Biochemist: We start from a minibinder against a STAS domain-containing protein from Paracoccaceae.

The target sequence is MTVLALPDRIDLVAVSALHAALGPVTEGPTVIDASNVRHLGALGVQLLVSAALSARASGHSLTITPRSAAFDEALDRFGMTLDDLQNTEAA

The starting design is REDLRKIYEKLKEELKDVPNFEDLIEEDEEELEEIAEEDPEAFEEAVELTFAIAENILKLAKKVEDPELRRKLRKIAKMGAYMAAKVLLSQ

Predicted starting complex, target first:
Amino acid sequence: MTVLALPDRIDLVAVSALHAALGPVTEGPTVIDASNVRHLGALGVQLLVSAALSARASGHSLTITPRSAAFDEALDRFGMTLDDLQNTEAA
Amino acid sequence: REDLRKIYEKLKEELKDVPNFEDLIEEDEEELEEIAEEDPEAFEEAVELTFAIAENILKLAKKVEDPELRRKLRKIAKMGAYMAAKVLLSQ
């Protein structure tokens, strides 16, 4: 099981590092802590969507908890719901 | 260059019905343009990563049976690719 804490600002530099850190989503359950997030843009949302799909395809859960208000507002701006990303019962 | 312009125009047309989609990517687009000026190697890596993430989303979205979710996933991937193509053409 992997626990990954997102930084407060998900910019291009952060996305590169997070892409590498999210490799384990295909290997076991992952919990993403988004409580510190103050800014999430299009690239960050794209990265999380990619990770969520990879986890689902591999049969592993991905949970995003806790979350900041800024994180939830960003998902809403991009037309995504938390349920579009999370997979709590992979198997 | 001509292939990139065709990709850009196709993506722009496919995204025209998304409300405020250019506003959604504006901040990330500006960051990518800044990196292109300051660190061309980091720029190339960021662009390659953006396209790779978009490709992965499109690949895995084909396996999603819910057509509404599949549309959302394709939209997210196209927005990332559009942004990267737009910045590349501006260089």

How does it sit?

Structural biologist: Every structure and binding effect we discuss is computed, not measured. The binder's second helix lies against target Leu12 and Leu43, with binder Glu27 forming a salt bridge to target Arg9. The third helix follows the target helix carrying Gln46, Ser50 and Leu53, and the fourth reaches target Phe78, Met80 and Asp84.

Biochemist: What do the binder mutations A46I and L73V do together?

Structural biologist: This candidate is predicted to bind more tightly and becomes the working design. In the third helix, Ile46 rests against target Leu12, which alanine hardly reached. In the fourth, Val73 keeps leucine's contact with target Leu53 and adds Val49. Better hydrophobic packing is plausible, though this pair alone cannot show which mutation matters.

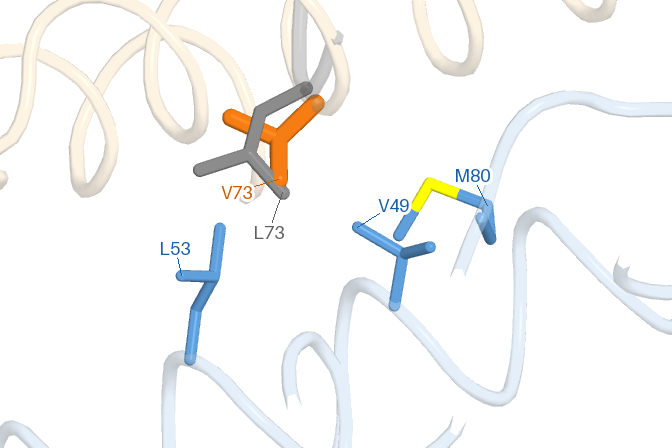
L73V beside target Val49, Leu53 and Met80, with the old side chain gray, the new one orange and target residues blue. Only one of the repeated predictions is pictured each time, with dashes for its possible hydrogen bonds; the description keeps to bonds found in a majority of the models.

Biochemist: What about I57T, in the third helix?

Structural biologist: Predicted affinity is about the same, so Ile57 stays. Isoleucine nestles among target Gln46, Val49, Ser50 and Leu53, whereas the smaller threonine only grazes them. The contacts don't explain why that costs nothing apparent.

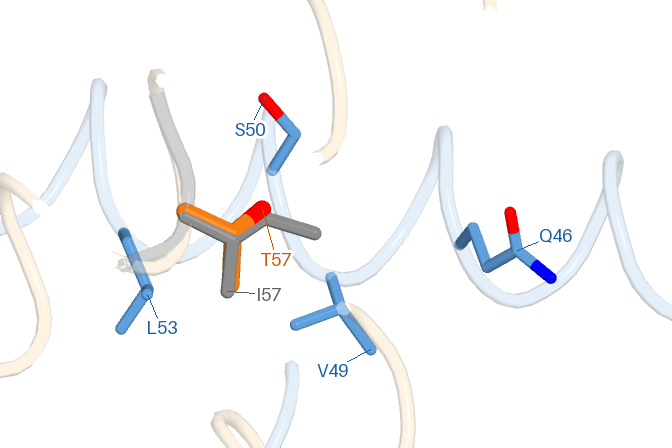
I57T with target Gln46, Val49, Ser50 and Leu53.

Biochemist: And L32A with K72M?

Structural biologist: The predicted effect is neutral, and neither is kept. Ala32, in the second helix, nearly loses touch with target Leu12. Met72, in the fourth, still meets target Met80 and Asp84 but lacks the charge for lysine's salt bridge. Both original interactions look dispensable, unless the mutations offset each other.

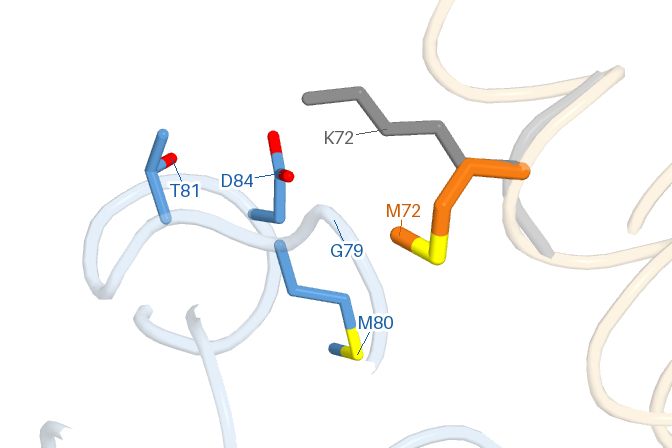
K72M near target Met80 and Asp84.

Biochemist: How do I25F and L32G fare in the second helix?

Structural biologist: The candidate is predicted to bind more weakly and is dropped. Phe25 reaches target Ala42, which isoleucine only brushed, while Gly32 largely gives up target Leu12. Binder Asp28 and Asn56 lose hydrogen bonds to the target's Leu43 backbone and Ser54, respectively. Flexible glycine may loosen the helix, but the bulky phenylalanine could also be responsible.

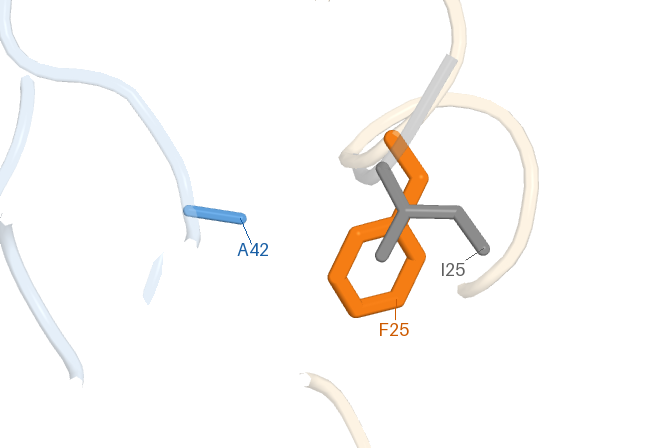
I25F beside target Ala42.

Biochemist: What happens with K78M?

Structural biologist: Predicted affinity holds level, so the lysine remains. Neither side chain at this fourth-helix position makes lasting contact with the target.

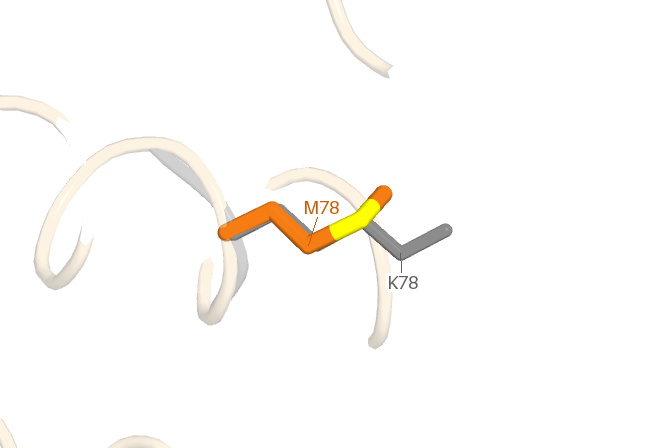
K78M, with no target residue close enough to draw.

Biochemist: And E31Q, in the second helix?

Structural biologist: Predicted affinity is higher, and Gln31 joins the working design. Glutamate placed its negative charge beside target Asp11. Glutamine, similarly sized but neutral, hydrogen-bonds to that aspartate while keeping both the packing and the backbone hydrogen bond with target Leu12. The gain likely comes from turning a repulsion into a hydrogen bond.

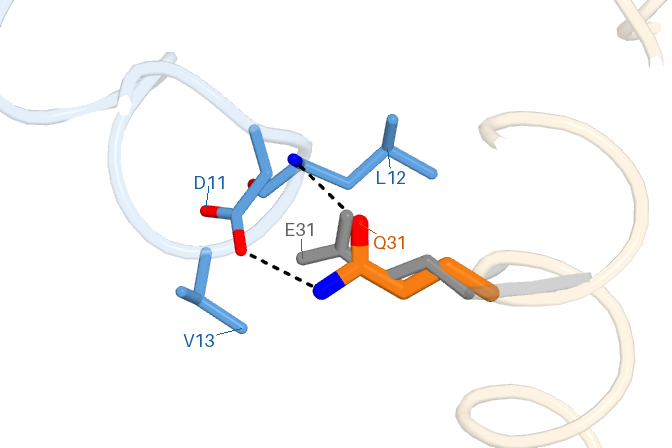
E31Q with target Asp11, Leu12 and Val13.

Biochemist: What does I57H do?

Structural biologist: It is predicted to bind far more weakly, so Ile57 stays. Histidine retains target Gln46 and Val49 but loses Ser50 and Leu53, and neighboring binder Asn56 loses its hydrogen bonds to target Ser50 and Ser54. Since threonine is tolerated, the likely problem is fitting a rigid ring here, more than polarity itself.

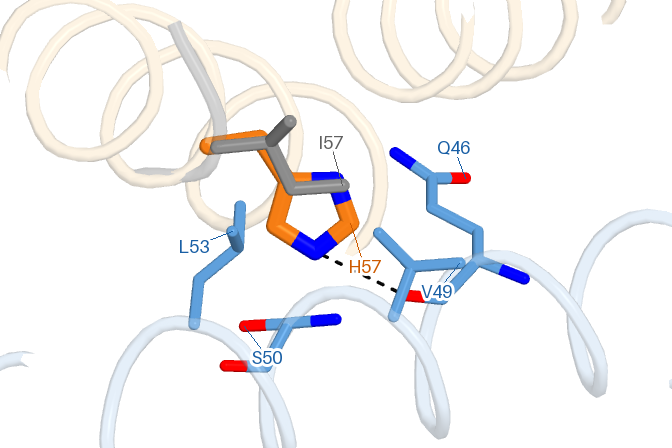
I57H among target Gln46, Val49, Ser50 and Leu53.

Biochemist: How about K72R?

Structural biologist: Predicted affinity is essentially unchanged, and Lys72 remains. Arginine preserves the positive charge and the salt bridge to target Asp84, while giving up contact with target Met80 at no evident cost.

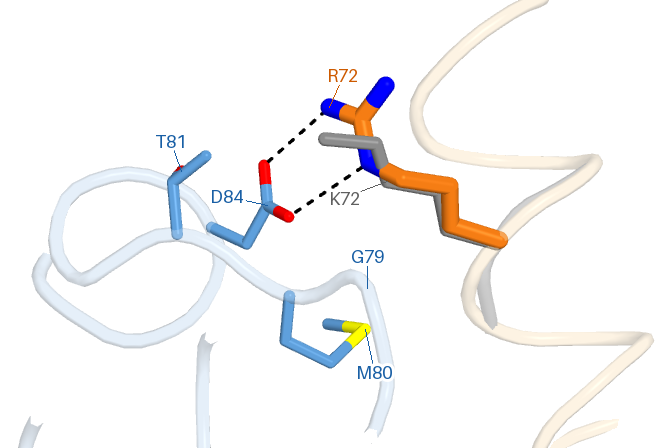
K72R near target Met80 and Asp84.

Biochemist: And Q31V?

Structural biologist: The predicted effect is negative, so the working design keeps Gln31. Valine still touches target Leu12, but its short, nonpolar side chain cannot hydrogen-bond to that residue's backbone or to target Asp11. This suggests that being uncharged is only part of glutamine's advantage, and that its polar contacts matter too.

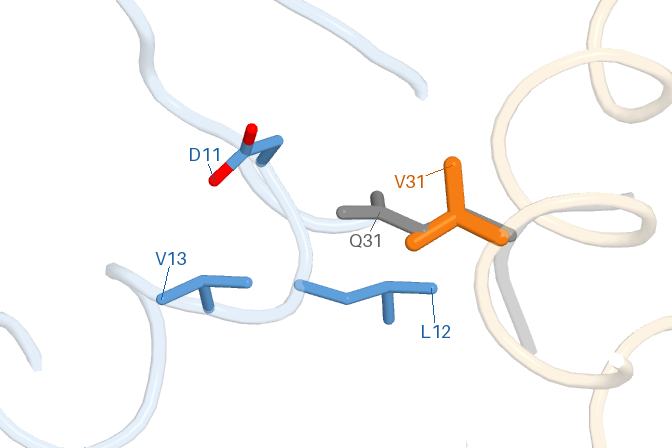
Q31V with target Asp11, Leu12 and Val13.

Biochemist: What comes of A54T, in the third helix?

Structural biologist: There is no appreciable change in predicted affinity, and Ala54 stays. Threonine's hydroxyl hydrogen-bonds to target Gln46, which alanine scarcely touched. The new bond may only repay the cost of taking those polar groups out of water.

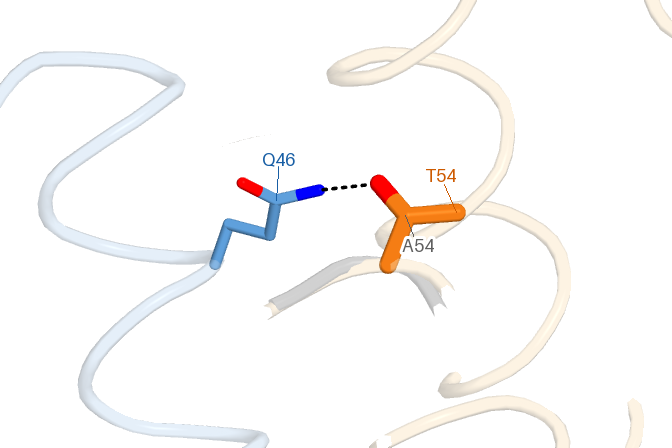
A54T beside target Gln46.

Biochemist: And I76Q, in the fourth?

Structural biologist: It is predicted to bind about as tightly and is not adopted. Isoleucine lies against target Val45, Gln46, Val49, Phe78 and Met80. Glutamine keeps the Val49 and Met80 contacts and hydrogen-bonds to the Phe78 backbone, perhaps compensating for lost hydrophobic packing.

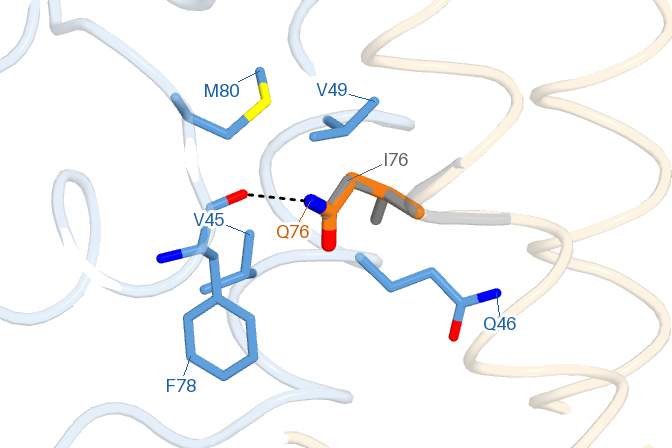
I76Q with target Val45, Gln46, Val49, Phe78 and Met80.

Biochemist: What about I35V together with I46W?

Structural biologist: Predicted affinity is lower, and both are discarded. Val35, in the second helix, and Trp46 still meet target Leu12, and the tryptophan also reaches target Leu43. However, binder Gln31 loses its hydrogen bond to target Asp11, and binder Asp28 changes partners. The large ring may crowd this patch, though its effect cannot be separated from the valine's.

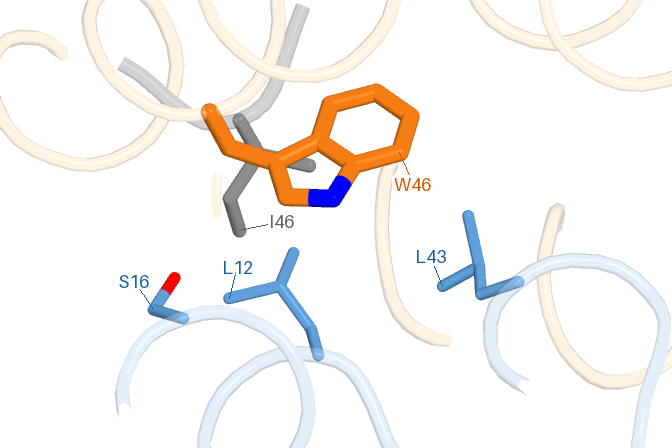
I46W with target Leu12, Ser16 and Leu43.

Biochemist: What does the reversion V73L do?

Structural biologist: Its predicted effect is neutral, so Val73 stays. Leucine keeps target Leu53 and loses Val49. Since undoing this mutation matters little, A46I probably supplied the gain when the two came together.

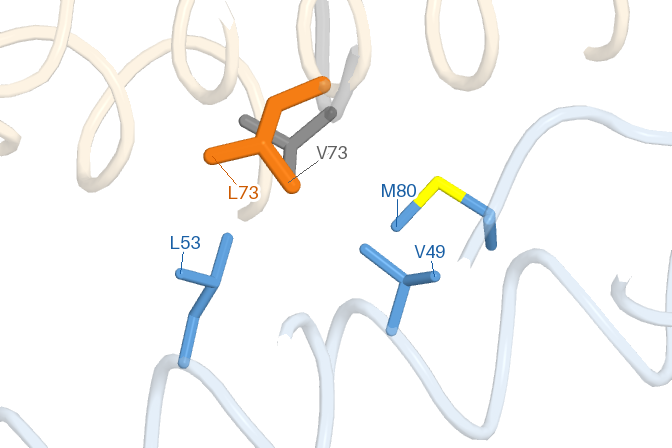
V73L beside target Val49, Leu53 and Met80.

Biochemist: And I53L with L69G?

Structural biologist: Predicted affinity hardly moves, and neither is carried forward. In the third helix, binder Leu53 holds target Gln46 and Leu47 but loses His19. In the fourth, Gly69 gives up leucine's contact with target Asp84. New contacts elsewhere, including a hydrogen bond from binder Thr50's backbone to target Gln46, may balance those losses.

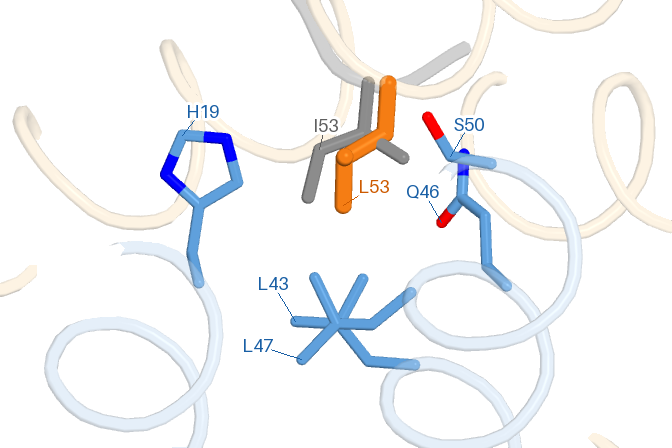
I53L near target His19, Gln46 and Leu47.

Biochemist: How does I76L fare?

Structural biologist: The predicted effect is positive, and Leu76 enters the working design. It keeps target Gln46, Phe78 and Met80 while leaving Val45 and Val49. Elsewhere, hydrogen bonds appear from binder Glu27 to target His39 and from binder Lys72 to the target's Gly79 backbone. Leucine suits helices and may let the binder settle differently, but its own contacts don't explain the gain.

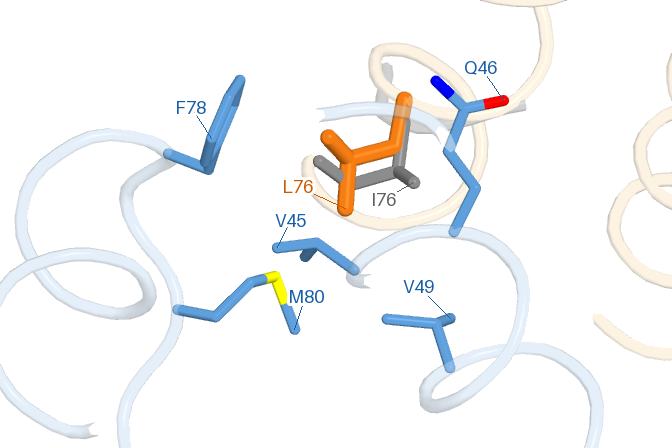
I76L with target Val45, Gln46, Val49, Phe78 and Met80.

Biochemist: And P67K?

Structural biologist: Predicted affinity is much the same, so Pro67 remains. It sits early in the fourth helix, where neither proline nor lysine steadily engages the target.

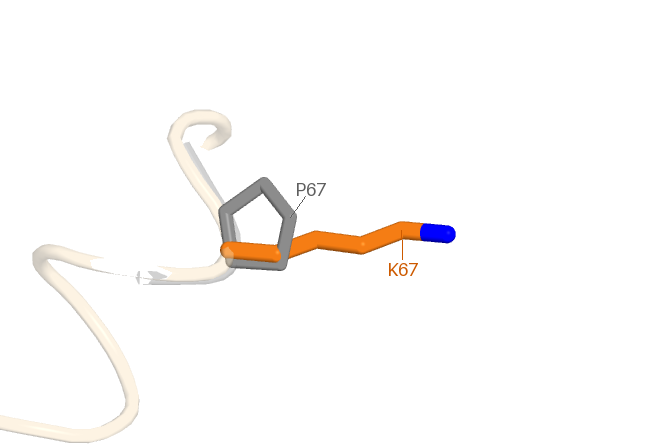
P67K, with no target residue near enough to show.

Biochemist: Which design is best overall?

Structural biologist: The one carrying E31Q, A46I, L73V and I76L. It is predicted to bind far more tightly than the starting design, with a confidently modelled interface.

Its sequence is REDLRKIYEKLKEELKDVPNFEDLIEEDEEQLEEIAEEDPEAFEEIVELTFAIAENILKLAKKVEDPELRRKVRKLAKMGAYMAAKVLLSQ

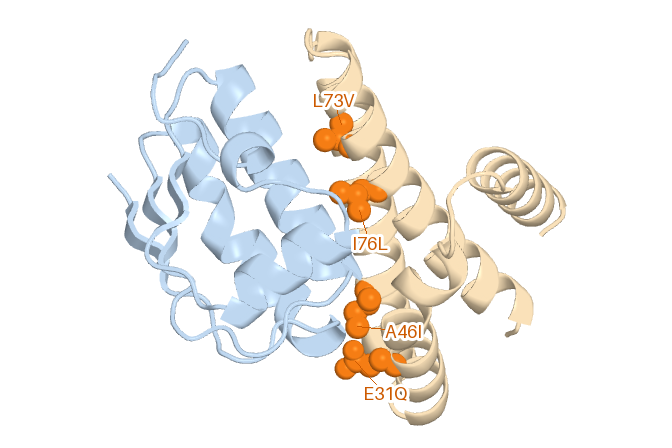
The whole final complex, with the target pale blue, the binder pale orange and side chains that differ from the start as orange spheres.

Biochemist: So what does this target want from a binder?

Structural biologist: The predictions favor aliphatic side chains around target Leu12, probably including isoleucine at binder position 46, and a neutral hydrogen-bonding glutamine at 31, facing target Asp11. Along the target helix carrying Gln46 and Ser50, binder Ile53, Ile57 and Leu60 supply packing while Asn56 supplies hydrogen bonds. Against target Phe78 and Met80, leucine is favored at binder position 76, whereas 72 and 73 accept alternatives.

In the binder, the predictions disfavor glutamate or valine at 31 and especially histidine at 57. They also disfavor I25F with L32G and I35V with I46W, pairs that each add an aromatic ring while trimming a side chain beside target Leu12.